Designing a minibinder against a clostridial esterase/lipase-like protein

How does a small helical protein grip a surface made mostly of loops? This site, on an esterase/lipase-like protein from Clostridia, mixes nonpolar side chains with charges and exposed backbone. Covering the nonpolar parts is favorable, but polar groups that lose their water need new partners.

The target sequence: MFTKVYNISDDKEVTLTAYIPDISEEMQNMKVKPAVLILPGGAYKFCSDREAEPIALAYLAKGFNAFILRYSLNEKASFPTPLDDAKKVLGFIRSNADIFFTDPQKIAVIGFSAGGHLAAALSSMSEEKPNACILGYPCILDSTSPILAKPVESVDKYVTRQTPPSFIFAASNDGCVPIINSLKYAEALDKNNVSFEMHIFSEGDHGFSLGTDVVCSSEEGQKICRANSYWLERSAEWLKKLFFNREY

The 67-residue starting binder: KRKLTPNSADFFRFFARYYLRRMARLEANGDGSEEELRELRERFEKVLEYFRERFPDEELEKLLREA

Computed backbone of the complex, before any changes:
């Protein structure tokens, strides 16, 4: 597997990590793959490892190339700076698609929590858009600004007919990021006739990630979140239908 | 108000430590801007208010004493 870290900012705090499996003549259909661009959560204060490499490895096993953007944080998290990071990276992946063995028209963004806010912003506020958007317990509304490094705008306001098809998953008992964030984004997608799939779990609270032991050290947390863990495989199936089988 | 879960408690501890550590760093430097310190205090109070709207005050106060 080819892996590389690219410096996106001059101070090297903003990085893109590429994960590109080796090409084999035995799997000629896999010479050019779809990709996921992963935006970890962490309130624009850090990028959570629980929502980074474990997510990349899971999608690699499903036949995607994977990229992780660790975007601008803390004092540098004022919009549009993180959005500019995401736009630059999307353009960089597309401009180098041949080197990455990636189809530049089959790039999904996936974002968790605050990274979900950034993924939705990239999908709805940028002219150059990802081809699909996956949101895990996302911040959407400006009412989440108190827990973020910098105030944000409500990104559901920017949904248009050009916003890419979206897959949303969250827990209704989320105490950190209320479920209304996901409901408002879905409402905006519906009003704009954008296709979406949505999974709301009754339990899991905030930040369950894969919902497996590789991202959760607590036995109690593992028991609660394991029922939610199917979202990863479901999202990969959803992406494959979108990218490779547009007919039912 | 709902009861704190382990995840919610961990997030609250992180947010409290984030501001407490940054304020302590500015105070230790001695020449930090009063405006910067005021801004951090305001953000910390907003985080506290955000969690108090959602979780019992007694549980949050216990976590703050431990932070």
């Amino acid at each position: 597997m080819f892996t590389k870290v690219y410096n996106i900012s001059d101070d090297k705090e903003v990085t893109l990590t590429a994960y590109i499996p080796d090409i084999s003549e035995e799997m000629q259909n896999m010479k050019v793959k779809p990709a996921v661009l992963i935006l970890p959560g962490g309130a624009y204060k850090f990028c959570s490892d629980r929502e980074a490499e474990p997510i990349a490895l899971a999608y690699l096993a499903k036949g995607f190339n994977a990229f992780i953007l660790r975007y601008s944080l803390n004092e540098k998290a004022s919009f549009p700076t993180p959005l500019d990071d995401a736009k630059k990276v999307l353009g960089f992946i597309r401009s180098n698609a041949d080197i990455f063995f990636t189809d530049p028209q089959k790039i999904a963004v996936i974002g968790f929590s605050a990274g979900g806010h950034l993924a939705a912003a990239l999908s709805s506020m940028s002219e150059e858009k990802p081809n699909a958007c996956i949101l895990g317990y996302p911040c959407i509304l400006d009412s989440t600004s108190p827990i973020l490094a910098k105030p944000v705008e409500s990104v559901d306001k920017y949904v248009t007919r050009q916003t890419p098809p979206s897959f949303i998953f969250a827990a209704s008992n989320d105490g950190c990021v209320p479920i209304i964030n996901s409901l408002k984004y879905a409402e905006a997608l519906d009003k704009n006739n954008v296709s979406f799939e949505m999974h709301i779990f009754s339990e899991g609270d905030h930040g369950f990630s894969l919902g497996t032991d590789v991202v959760c050290s607590s036995e109690e947390g593992q028991k609660i979140c394991r029922a939610n863990s199917y979202w990863l495989e479901r999202s990969a199936e959803w992406l494959k239908k979108l990218f490779f089988n547009r007919e039912y | 108000k709902r009861k704190l879960t382990p995840n919610s408690a961990d997030f609250f501890r992180f947010f409290a430590r984030y501001y407490l550590r940054r304020m302590a760093r500015l105070e230790a430097n001695g020449d930090g801007s009063e405006e910067e310190l005021r801004e951090l205090r305001e953000r910390f109070e907003k985080v506290l208010e955000y969690f108090r709207e959602r979780f019992p005050d007694e549980e949050l106060e216990k976590l703050l004493r431990e932070a």

All structures and binding effects here are predicted by computation, with no experimental measurements behind them. Each variant is made from the best design so far and compared with it.

1. Q: What do E36→L and K46→L, both in the binder's helix 2, do together?

A: Predicted binding is improved, and both mutations are carried forward. L46 packs against target P146, which K46 only grazed, and L36 brushes target E75, where E36 had no lasting contact. Binder R43 also gains a hydrogen bond to the backbone of target S145. Leucine plausibly suits proline's nonpolar ring, though this variant cannot divide the credit.

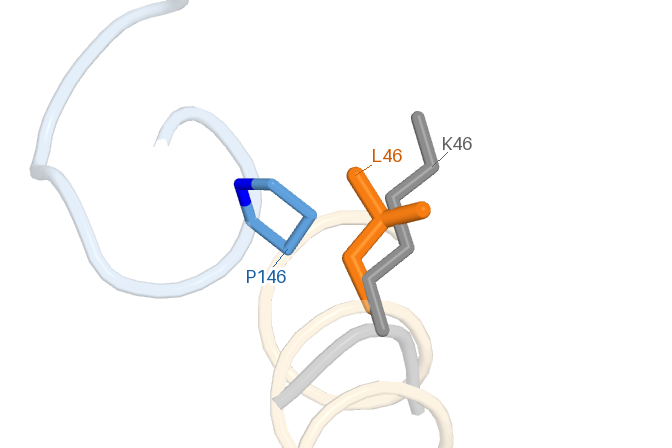
K46→L beside target P146, with the old side chain gray, the new one orange and the target residue blue. Dashes in these pictures mark polar contacts in a single prediction; a bond that most other predictions lack is treated as absent in the text.

2. Q: What about R2→Y in the binder's opening loop, with R43→I in helix 2?

A: This is a far poorer predicted binder. Y2 rests against target N173, D174 and G175 but gives up arginine's hydrogen bonds to the backbone there. R43 bonded to the backbone of target S145 and L148 and lay against K150; I43 holds nothing steadily. Binder L46 also loses target P146. Removing hydrogen-bond donors is a likely cost, at either position or both.

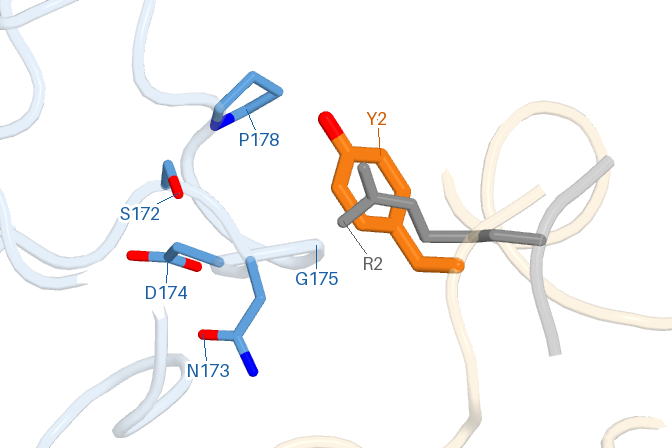
R2→Y with target S172, N173, D174, G175 and P178.

3. Q: How does N7→R in helix 1 fare?

A: Predicted binding is essentially unchanged, so N7 stays. Arginine keeps the hydrogen bond to the backbone of target H206 and adds one to G207, but brings its positive charge near target R50. Binder R2 also loses its bond to target N173. Gains and losses may cancel.

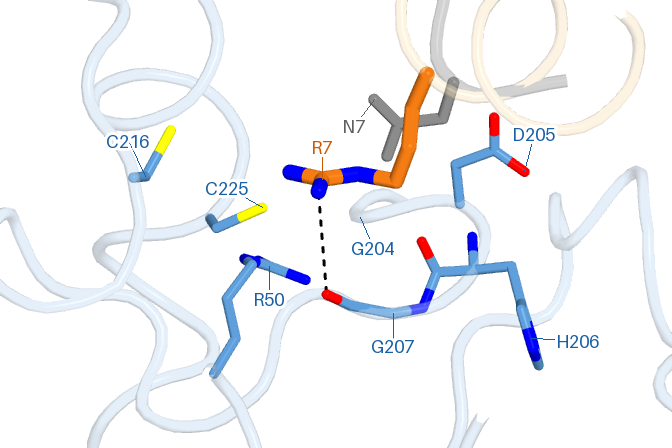
N7→R with nearby target residues, including R50, D205, H206 and G207.

4. Q: What happens with S8→G and R22→K, both in helix 1?

A: Predicted binding is greatly reduced. S8 lightly touched target G175, C176 and D205; glycine grazes only D205, and binder F11 loses its packing against target C176. K22 does form a salt bridge with target E75. Flexible glycine may loosen the helix, but its effect is not isolated.

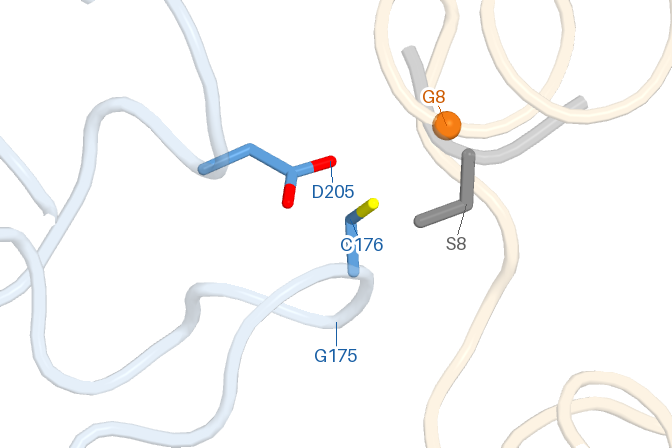
S8→G with target G175, C176 and D205.

5. Q: And R22→N alone?

A: The variant is a poorer predicted binder. Binder R22 only just reaches target E75, and asparagine makes no stable contact. Length and positive charge seem useful near this acidic residue, even when the contact is light.

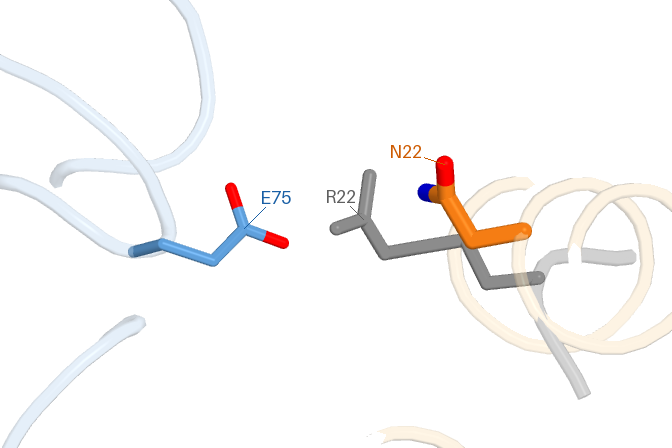
R22→N with target E75.

6. Q: What does Y50→W do in helix 2?

A: It reduces predicted binding. Tyrosine lies against target P146 and I147 and hydrogen-bonds to the backbone of C176. Tryptophan keeps all this and adds target S143, T144 and P178, while binder R22 gains packing against target N74. The contacts do not explain the loss; perhaps the larger ring fits with strain.

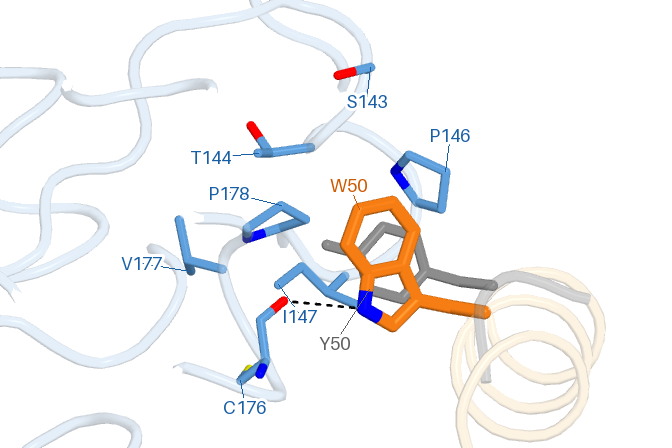
Y50→W with target S143, T144, P146, I147, C176, V177 and P178.

7. Q: What follows from T5→Q in the opening loop?

A: Predicted binding stays about level, and T5 is retained. Threonine's hydrogen bond to target D205 gives way to glutamine packing, while binder S8 gains a backbone hydrogen bond with D205. This looks like an even trade.

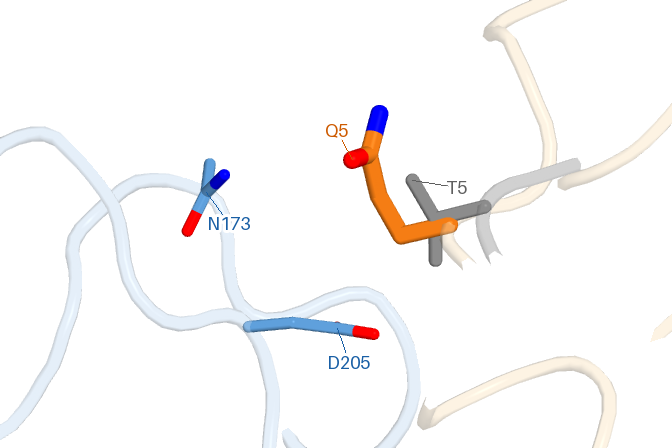
T5→Q with target N173 and D205.

8. Q: How does L46→V in helix 2 compare?

A: It makes a poorer predicted binder. Both side chains sit against target P146. Elsewhere, binder S8 gains a backbone hydrogen bond with target D205, and binder R2 loses its bond to target N173. The contacts offer no clear cause, though valine is shorter and generally less comfortable in a helix.

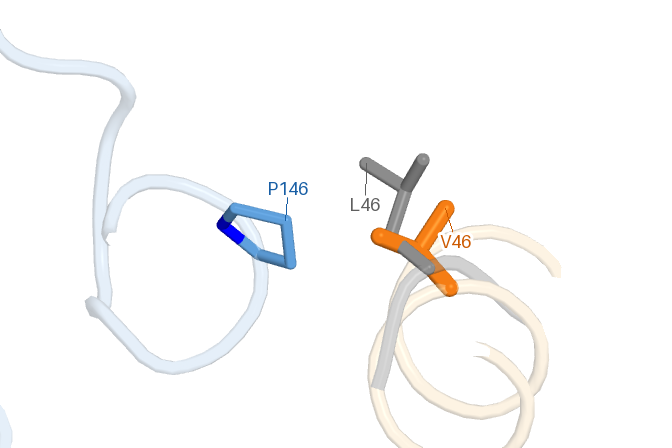
L46→V with target P146.

9. Q: What comes of pairing S8→G with F15→W in helix 1?

A: Predicted binding is sharply reduced. F15 had nestled against target A43, K45 and I147, with binder S8 skimming the target nearby. The variant cannot be placed reliably, so its contacts are unknown. Tryptophan could crowd the site, glycine could destabilize the helix, or both.

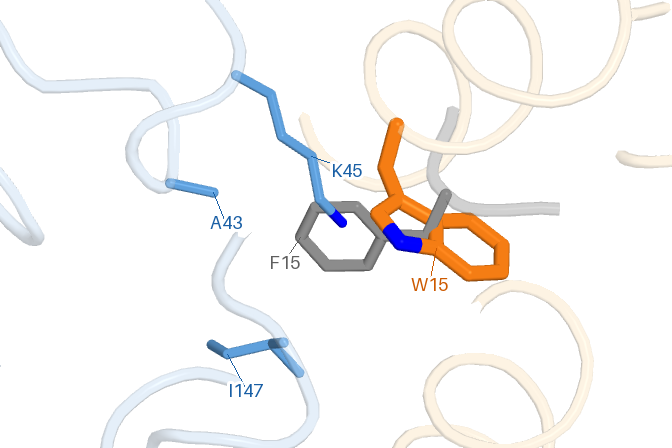
F15→W with target A43, K45 and I147.

10. Q: What if R2→F in the opening loop accompanies R22→F in helix 1?

A: The result is a poorer predicted binder. F2 lies against target N173, D174 and G175 without arginine's hydrogen bonds, and F22 loses the light touch on target E75. Binder F11 gains contact with target G207. Nonpolar rings appear ill matched to these polar patches, though either mutation could dominate.

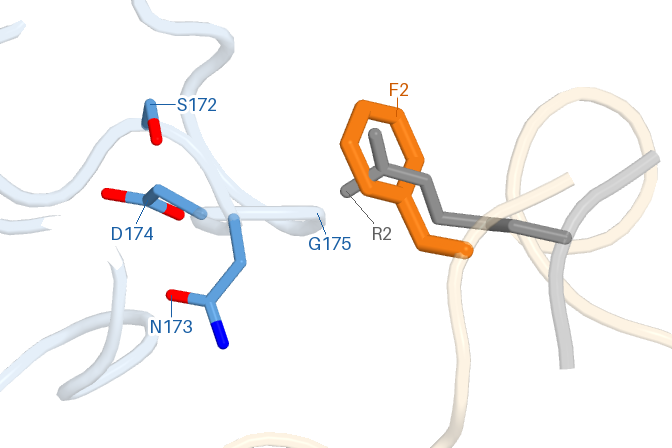
R2→F with target S172, N173, D174 and G175.

11. Q: What is the effect of Y50→L in helix 2?

A: Predicted binding is greatly reduced. No trustworthy binding arrangement emerges, so new contacts cannot be read. Leucine lacks both the ring that covered target P146 and I147 and the hydroxyl for bonding to the backbone of C176. Tryptophan retains a ring and a donor, which may explain its smaller penalty.

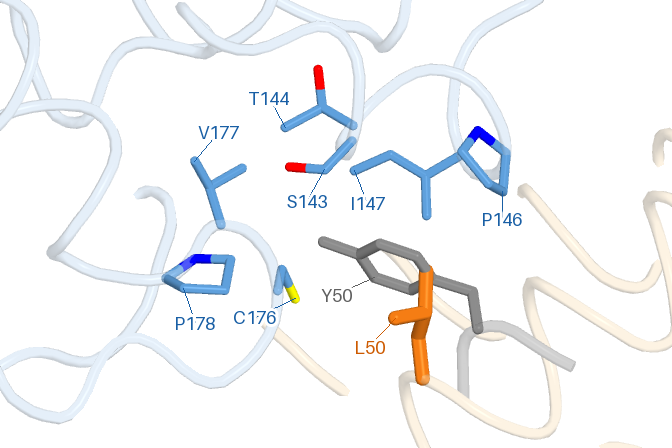
Y50→L with nearby target residues, including P146, I147 and C176.

12. Q: How does V47→M in helix 2 turn out?

A: It gives a better predicted binder and is carried forward. Valine grazed target K45, P146 and I147, and methionine grazes just P146 and I147, so direct contacts do not explain the gain. Binder R22 picks up packing against target N74. Methionine favors helices more than valine does and may help the binder settle.

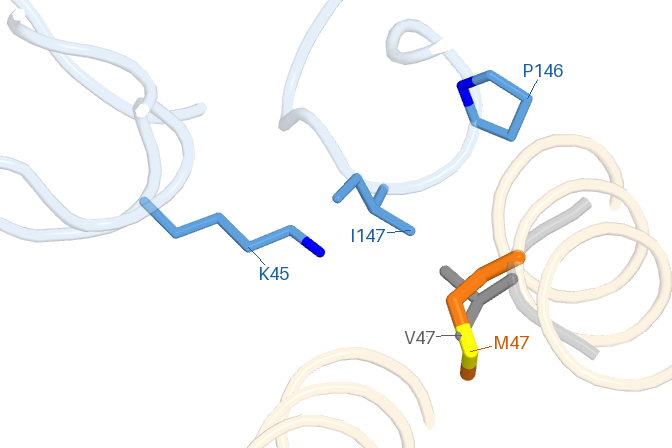
V47→M with target K45, P146 and I147.

13. Q: What about R22→K in helix 1, with L36→E in helix 2?

A: Predicted binding is reduced. In the best design so far, R22 forms a salt bridge with target E75 and both packs against and hydrogen-bonds to target N74. Lysine keeps only the salt bridge. E36 loses leucine's packing against target E75 and might be repelled by its charge. Either loss could matter.

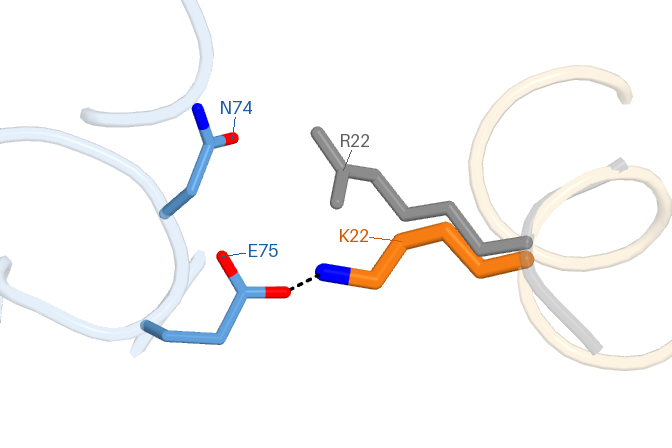
R22→K with target N74 and E75.

14. Q: What does F55→Y do in the loop after helix 2?

A: This variant is a poorer predicted binder. The ring stays against target G175 and adds a hydrogen bond to the backbone of C176. However, binder F11 loses target C176 and binder F15 loses target I147. Accommodating the hydroxyl may disturb more valuable packing.

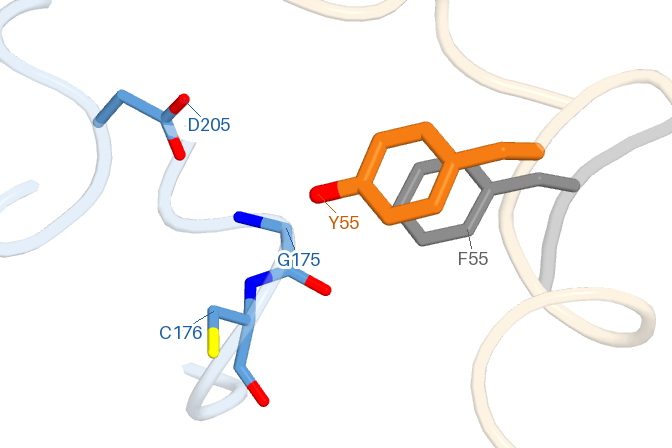
F55→Y with target G175, C176 and D205.

15. Q: How does the design respond to L63→I in helix 3?

A: Predicted binding is about the same, and L63 stays. Neither side chain keeps contact with the target, so this conservative swap probably leaves the interface alone.

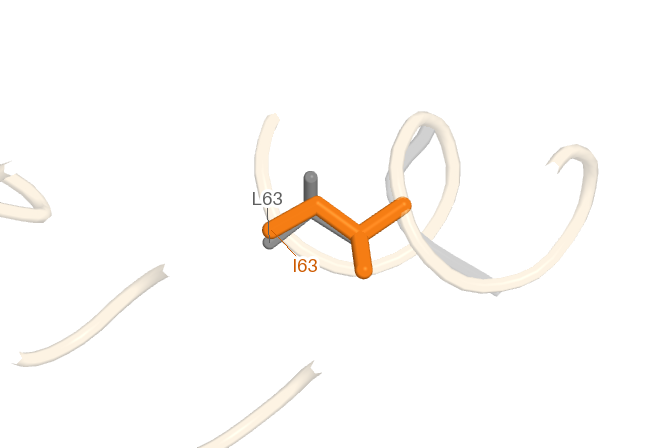
L63→I, with no target residue close enough to be drawn.

16. Q: What happens with F11→Y in helix 1?

A: It leaves predicted binding roughly unchanged, and F11 is kept. Either ring presses against target C176 and H206. The hydroxyl seems tolerated but finds no evident partner.

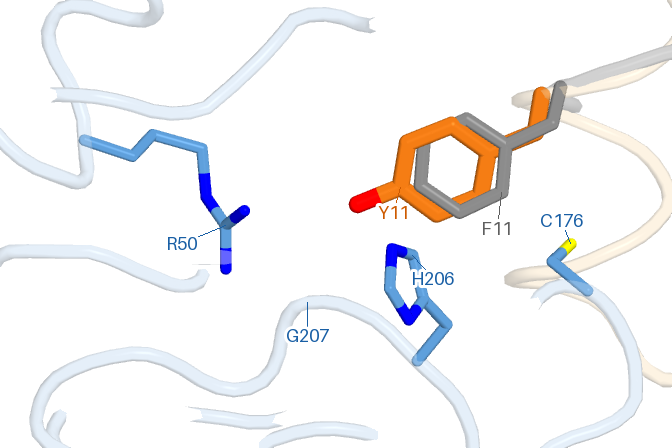
F11→Y with target R50, C176, H206 and G207.

17. Q: What results from Y19→E in helix 1?

A: Predicted binding is reduced. Tyrosine packs against target K45 and hydrogen-bonds to it; glutamate keeps the packing and forms a salt bridge. Binder N7 and S8 gain hydrogen bonds, but binder F14 and F15 both lose target K45, and F15 trades target I147 for F46. The charge pair apparently fails to repay the disrupted aromatic packing.

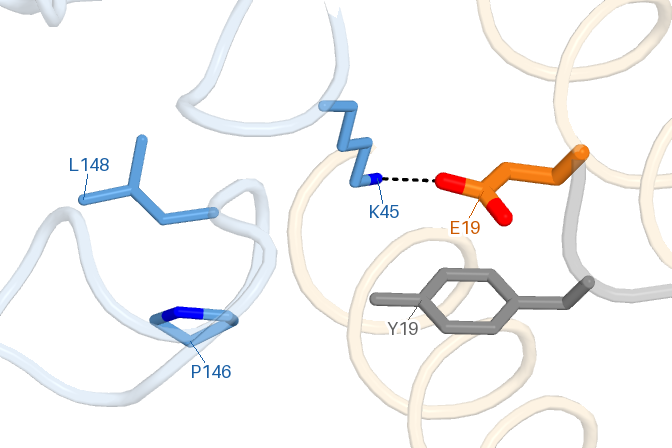
Y19→E with target K45, P146 and L148.

The best design overall is variant 12, carrying E36→L, K46→L and V47→M. It is a far better predicted binder than the starting design, and its interface is modelled with confidence.

Its sequence: KRKLTPNSADFFRFFARYYLRRMARLEANGDGSEELLRELRERFELMLEYFRERFPDEELEKLLREA

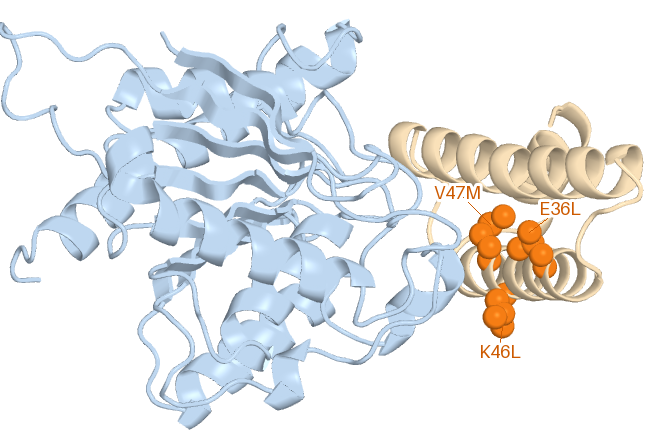
The final complex, with the target pale blue, the binder pale orange and the mutated side chains L36, L46 and M47 as orange spheres.

What does this target want from a binder? The predictions favor an aromatic center. On helix 1, F14, F15, Y18 and Y19 gather around target K45, while binder position 11 covers target C176 and H206 with either phenylalanine or tyrosine. On helix 2, L46, Y50 and F51 cover the target's P146 and I147 patch. Among the binder residues tried, the predictions prefer leucine at 46, methionine at 47, phenylalanine at 55 and tyrosine at 50, where it supplies both a ring and a hydrogen bond.

Around that center, they favor polar partners for the loops. Binder R22 engages target N74 and E75, with binder L36 also against E75. Binder R43 bonds to the backbone of target S145, L148 and A149, binder E39 pairs with target K150, and binder T5 and N7 meet target D205 and H206.

The predictions argue against shortening binder R22 or swapping Y19 for glutamate. Glycine at 8, tryptophan at 15 and hydrophobic replacements for the interface arginines also look unfavorable, though they appear only in paired mutations. An added hydrogen bond or salt bridge is best avoided when it costs the aromatic packing around it.